User: How does this nanobody sit on its target, a bacterial YlbF family regulator?

Target: METIEKCTEALIQAIQESKEYVRFCQVRDAVRMEPGLRQEINDFRRHVFAVQNAQEPLDMYGEQERLCRDYEEFRKNALVHEFLESELRVCRILQRIMADVAGAVDLDEQEVI

Starting nanobody: QVQLQESGGGLVQAGGSLRLSCAASGSGVSDKDFGWYRQAPGKEREFVAGITNIGRTLYADSVKGRFTISRDNAKNTVYLQMNSLKPEDTAVYYCAVIPAVLYGGTILLIPYPEYWGQGTQVTVSS

In silico complex, binder last:
């Protein structure tokens, strides 16, 4: 267990030193300097989640079209656009690491398309 | 920028099936999210289906249960399996790169086409 812990610490440090994470932190800090902007970003993301996980079939086409228009306007703020993209890049790194580790230990999972 | 090329369109009878393909090339294709859009004569382009880099899907209500989006990351190809086709499905179908946002650890597709290919015609006769 000590070796796993040491390798985990090294992996965490490598992620934190990556250009993707460093860029995300810079953009995140810039967003925090703008009054109310973090709230606006979170409200938009929560709305996307709510629309796409709605149990009621209320005007799903109208809600999706509204999200599209809202996103188009929201992304005109370059800081918002960079925040959403940089956060997603970090997420994809984490997804890749988890997939590689799970694949290496052969947990007998199979998905067929 | 990722390049997109659609294929597999054609003429089919109502109730039939077609499978569209979208070949994607360029750097970072496996980390892109994709969607299919369509445009019928005299109408605006509309979202049909989307798929994240890890295979999570989103469908327009008009195609749920009839269409299936999938991807093969080894071949950098996105597919749209269209079953139980109706004359109303007649359109030019476009493959697109689409954005996503992160919420609660989940990648959520936004049906906004950042850019798209040339399109492939699907015609469903009655």
């Amino acid at each position: 267990m000590e070796t796993i812990e040491k390798c985990t610490e090294a992996l965490i440090q490598a992620i934190q030193e990556s250009k993707e994470y460093v860029r995300f932190c810079q953009v995140r800090d810039a967003v925090r300097m703008e009054p109310g902007l973090r709230q606006e970003i979170n409200d938009f993301r929560r709305h996307v989640f709510a629309v796409q996980n709605a149990q009621e079939p209320l005007d799903m086409y109208g809600e999706q079209e509204r999200l599209c228009r809202d996103y188009e306007e929201f992304r005109k703020n370059a800081l918002v656009h960079e925040f959403l993209e940089s956060e997603l890049r970090v997420c994809r790194i984490l997804q890749r690491i988890m997939a590689d580790v799970a694949g290496a230990v052969d947990l007998d999972e199979q998905e067929v398309i | 920028q990722v390049q997109l090329q659609e294929s597999g369109g054609g003429l089919v009878q109502a109730g039939g099936s077609l499978r569209l393909s979208c070949a994607a090339s360029g750097s970072g294709v496996s980390d892109k999210d994709f969607g299919w859009y369509r445009q019928a004569p005299g109408k605006e382009r509309e979202f049909v289906a989307g798929i994240t880099n890890i295979g999570r899907t989103l469908y327009a209500d008009s195609v749920k249960g009839r269409f299936t989006i999938s991807r093969d990351n080894a071949k950098n190809t996105v597919y749209l399996q269209m079953n139980s086709l109706k004359p109303e499905d007649t359109a030019v179908y476009y493959c697109a790169v689409i954005p996503a946002v992160l919420y609660g650890g989940t990648i959520l597709l936004i049906p906004y086409p950042e850019y798209w290919g040339q399109g492939t015609q699907v015609t469903v006769s009655s």

Expert: Numbering runs sequentially along each chain. The binder's CDR3 lies across the target's helices, covering Val48, Phe49, Tyr71 and Leu88. The binder's Asp31, Asp33 and Asn53 gather around target Arg92. All structures and outcomes here are computed predictions, not measurements.

User: In the binder's CDR3, Ala100 grazes target Leu88, Leu102 meets Arg45, Glu87 and Cys91, and Leu108 covers Val48 and Phe49. Do A100S, L102V and L108E hurt binding?

Expert: No, they are predicted to help, making this the current lead. Ser100 and Val102 both pack against target Leu88. Glu108 leaves Val48, keeps Phe49, reaches Gln52 and hydrogen-bonds to target Asn53. A polar group may suit that edge, though the three replacements share the credit.

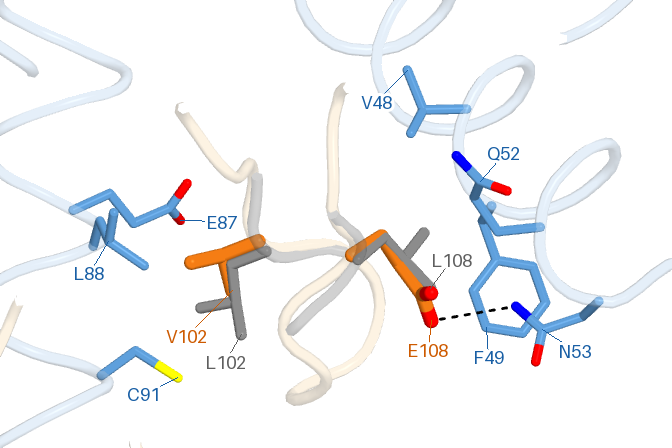
L102V and L108E near target Phe49, Asn53 and Leu88, with old side chains gray, new ones orange and the target blue. Each close-up shows one of several predicted models, with close polar atoms joined by dashes; the text counts only contacts that most of the models share.

User: Ser100 rests on target Leu88, Gly105 brushes Cys91, and Pro111 sits against Gln64. Do S100G, G105A and P111T gain or lose affinity?

Expert: They lose much predicted affinity. Thr111 hydrogen-bonds to target Gln64, but the binder shifts and Gly100 hardly reaches Leu88. Adding glycine and removing proline may loosen the loop.

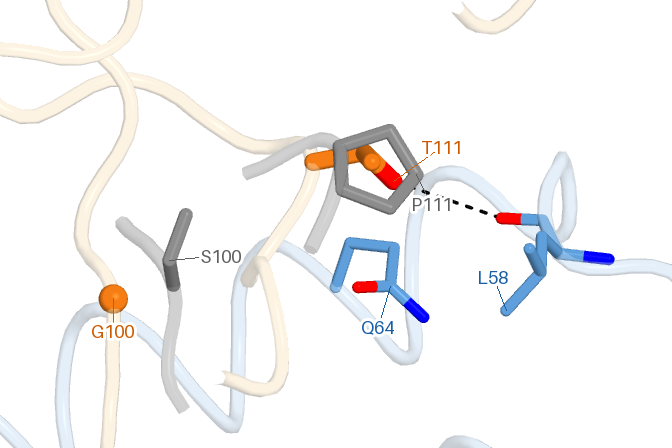
P111T and S100G with target Leu58 and Gln64.

User: CDR1's Asp33 forms a salt bridge with target Arg92, Pro111 meets Gln64, and Tyr112 lies along Cys68, Tyr71, Glu72 and Arg75. Do D33G, P111A and Y112F make a better or worse binder?

Expert: A far worse one, by prediction, with no reliable placement. Losing the charge pair is one plausible cause.

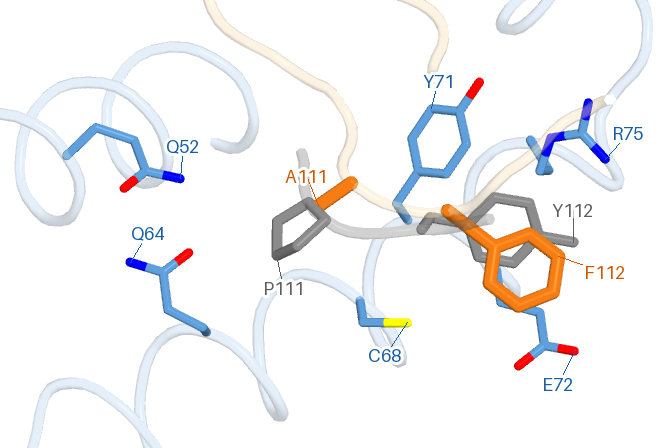
Y112F and P111A with target Gln64, Tyr71 and Glu72.

User: Tyr103 contacts target Arg45, Arg46 and Phe49; Ile107 contacts Leu88, Cys91 and Gln95. Would Y103W and I107M, with P111L beside Gln64, strengthen the grip?

Expert: No, the modelled grip is much weaker and the pose uncertain. Tryptophan may be too bulky here.

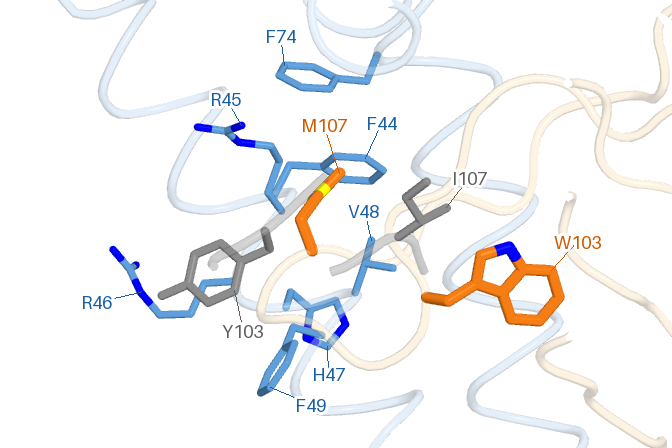
Y103W and I107M with target Arg45, Arg46 and Phe49.

User: In CDR2, Ile54 skims target Gln95 and Leu58 leans on Gln52. Do I54T and L58E, with P111T beside Gln64, hurt binding?

Expert: Yes, severely, in the prediction. No dependable pose emerges, so contacts cannot explain it.

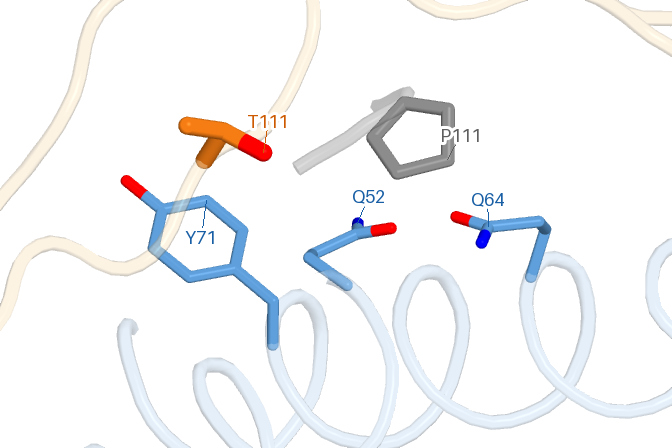
P111T with target Gln52, Gln64 and Tyr71.

User: CDR2's Tyr59 grazes target Met60. Does Y59P, with S100G at Leu88 and P111H at Gln64, gain or lose affinity?

Expert: Predicted affinity falls steeply. His111 holds target Gln64, but Pro59 has no stable partner and the binder shifts, losing Val101's packing on target Val48. Both variants combining Gly100 with loss of Pro111 move, suggesting altered loop shape.

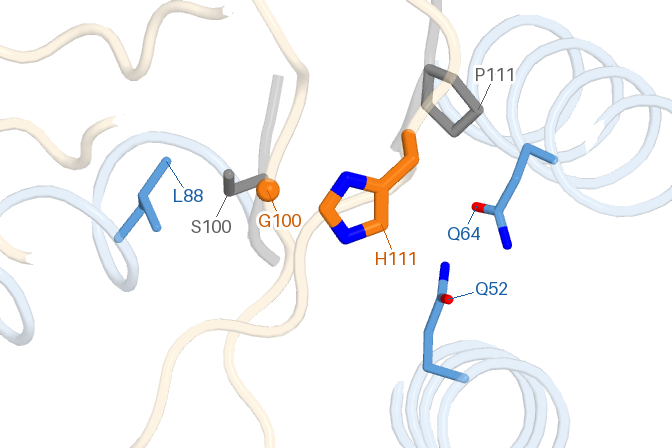
P111H and S100G with target Gln52, Gln64 and Leu88.

User: Ile110 nestles against target Phe44, Val48 and Tyr71. Is the binder better or worse with I110R, plus Y103P at Phe49 and I107M at Leu88?

Expert: Far worse, as computed, with no settled pose. Arginine brings charge to a hydrophobic patch, and proline removes an aromatic ring; either could be costly.

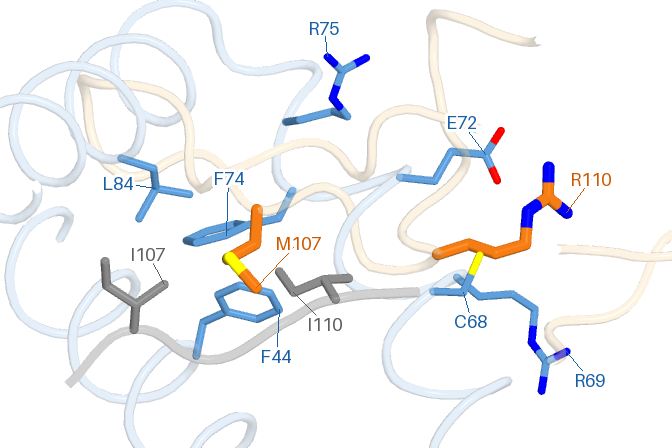
I107M and I110R with target Phe44, Glu72 and Leu84.

User: CDR3's Glu114 sits near the like-charged target Glu85. Would E114K, with I54L by Gln95 and Y59I by Met60, tighten the grip?

Expert: No, the predicted grip weakens. Lys114 removes the like-charge pairing but scarcely reaches Glu85. Leu54 packs on target Gln95, while Ile59 loses Met60. Binder Tyr112 gains a hydrogen bond to target Glu72 but leaves Arg75, and Glu108 leaves Gln52. Those losses may outweigh the gains.

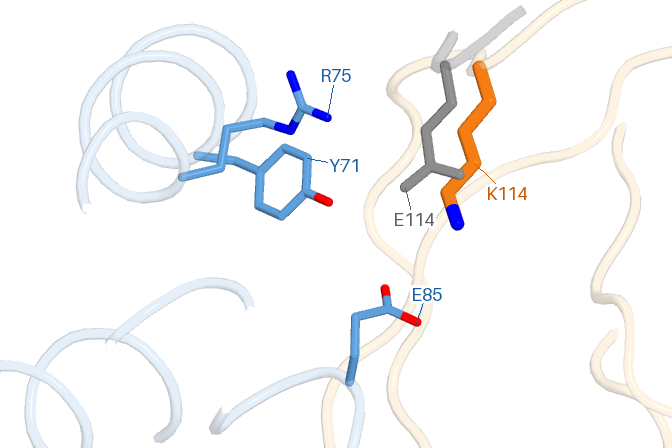
E114K with target Tyr71, Arg75 and Glu85.

User: Asp31 engages target Arg92 and forms a salt bridge with Arg96. Does D31G, with Y103R at Phe49 and I110L at Phe44, hurt binding?

Expert: Yes, predicted binding drops sharply, without a trustworthy pose. Besides the lost salt bridge, Arg103 might be repelled by target Arg45 and Arg46.

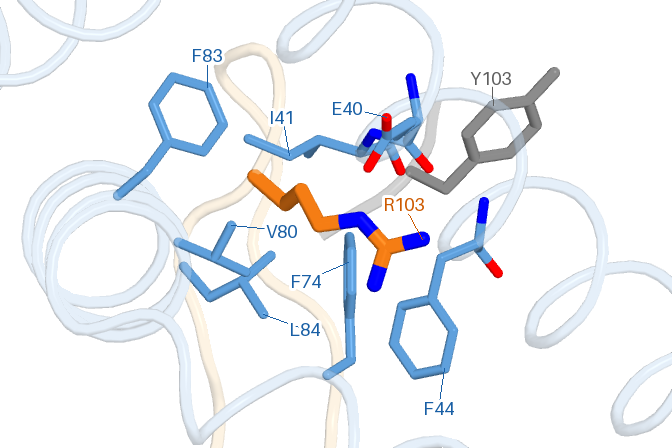
Y103R with target Ile41, Phe44 and Phe74.

User: CDR2's Arg56 hydrogen-bonds to target Asn53, while Ile54 and Tyr59 skim Gln95 and Met60. Do I54A, R56K and Y59M gain or lose affinity?

Expert: They gain predicted affinity, and this variant becomes the current lead. All three new residues touch those same partners only lightly, and the hydrogen bond disappears. The contacts do not explain the gain.

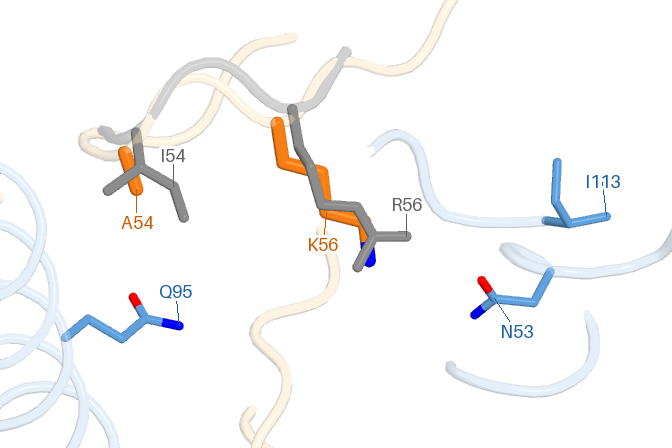
R56K and I54A with target Asn53 and Gln95.

User: Val102 packs against target Glu87, Leu88 and Cys91, its backbone bonded to Arg45. Is the binder better or worse with V102H, plus I107A at Leu88 and P111T at Gln64?

Expert: It is predicted to be much worse, with no clear placement. Histidine may crowd this patch while alanine underfills it.

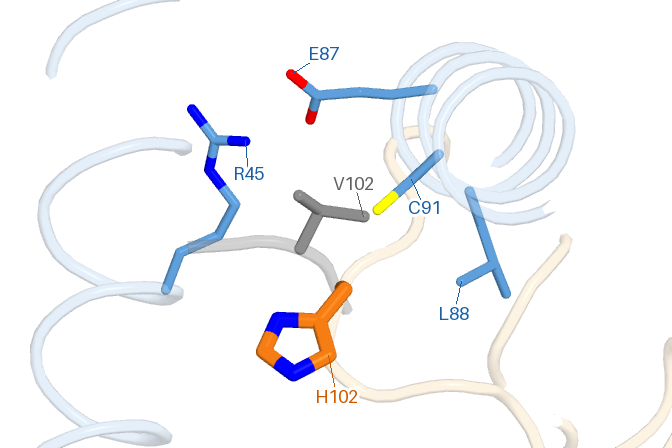
V102H with target Arg45, Glu87, Leu88 and Cys91.

User: Would L58P at target Gln52, S100F at Leu88 and Y112S along Cys68 and Tyr71 strengthen the hold?

Expert: No, the modelled hold is far weaker and the pose unresolved. Serine probably cannot replace tyrosine's broad packing, and phenylalanine may not fit.

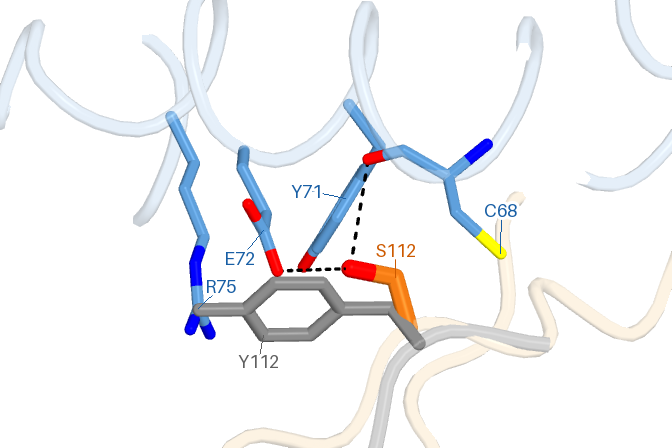
Y112S with target Cys68, Tyr71, Glu72 and Arg75.

User: Glu108 lies on target Phe49 and Gln52 and bonds to Asn53. Does E108G, with L58K at Gln52 and V102L at Leu88, hurt binding?

Expert: Yes, heavily, by prediction, and no convincing pose forms. Glycine has no side chain for that hydrogen bond, which may contribute.

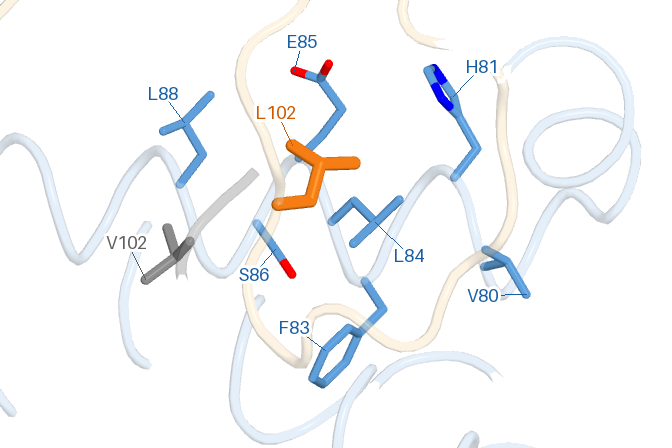
V102L with target Leu84, Glu85 and Leu88.

User: CDR1's Val29 has no lasting target contact. Does V29L, with V102L at target Leu88 and E108L at Asn53, gain or lose affinity?

Expert: The predicted loss is large. Leu29 still finds no partner. The restored Leu102 loses target Leu88, and Leu108 regains Val48 but gives up Gln52 and Asn53. This supports Val102 and Glu108 as a pair, although V29L could also matter.

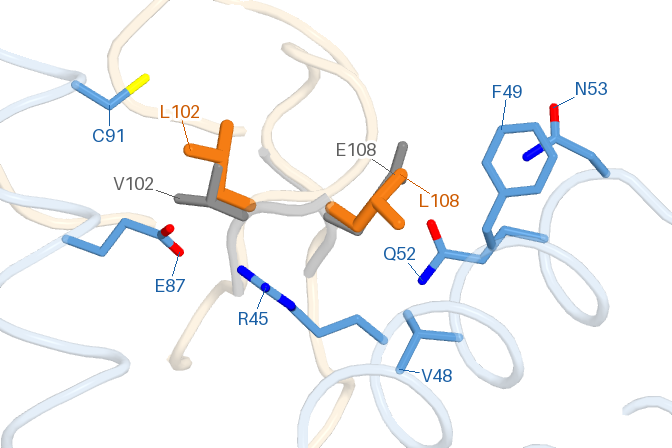
V102L and E108L with target Val48, Phe49, Asn53 and Cys91.

User: Lys56 brushes target Asn53. Do K56H, L58T at Gln52 and E108Q at Asn53 make a better or worse binder?

Expert: A far worse one in the model. Gln108 keeps target Phe49 and the Asn53 hydrogen bond but loses Gln52, while His56 and Thr58 make no consistent contact. That bond alone seems insufficient.

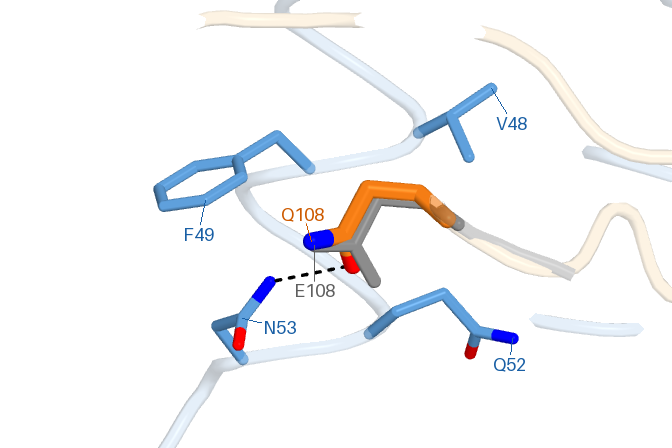
E108Q with target Phe49, Gln52 and Asn53.

User: Ala54 and Gly105 graze target Gln95 and Cys91. Would A54S and G105Y, with E108D at Asn53, strengthen the grip?

Expert: No, the expected grip is much weaker, with no credible pose. Aspartate may be too short, or tyrosine too large for glycine's place.

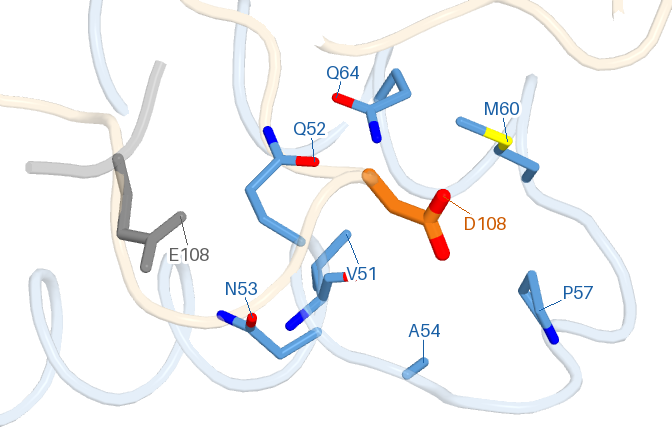
E108D with target Gln52, Asn53 and Met60.

User: Which design comes out best?

Expert: The one carrying I54A, R56K, Y59M, A100S, L102V and L108E, predicted to bind far better than the start, with a confidently modelled interface.

Final nanobody: QVQLQESGGGLVQAGGSLRLSCAASGSGVSDKDFGWYRQAPGKEREFVAGITNAGKTLMADSVKGRFTISRDNAKNTVYLQMNSLKPEDTAVYYCAVIPSVVYGGTIELIPYPEYWGQGTQVTVSS

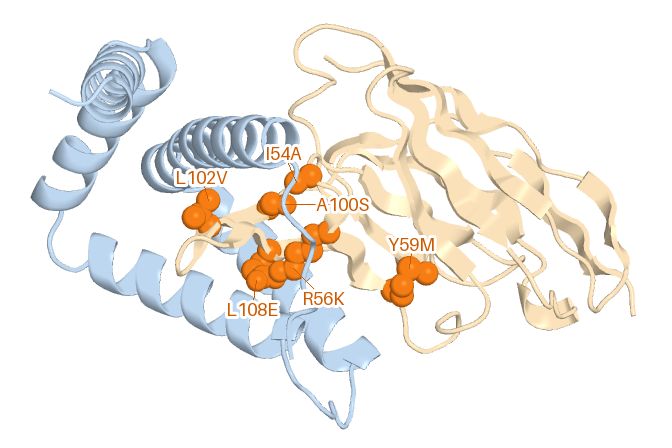
The whole final complex, with the target pale blue, the binder pale orange and side chains that differ from the start as orange spheres.

User: What does this target want from a binder?

Expert: The predictions favor a CDR3 with compact hydrophobic side chains: Val102 and Ile107 on target Leu88 and Cys91, and Val101 and Ile110 around Val48. They favor a small residue at binder position 100, aromatic Tyr103 by target Arg45 and Phe49, and Tyr112 along Tyr71. At the edges, binder Glu108 reaches target Gln52 and Asn53, Leu58 packs on Gln52, and acidic Asp31 and Asp33 meet Arg92.

They argue against replacing binder Pro111, Leu58, Tyr103 or Glu108, enlarging Val102 or Gly105, and putting charge at position 110. Because replacements always come in groups, these preferences remain inferences.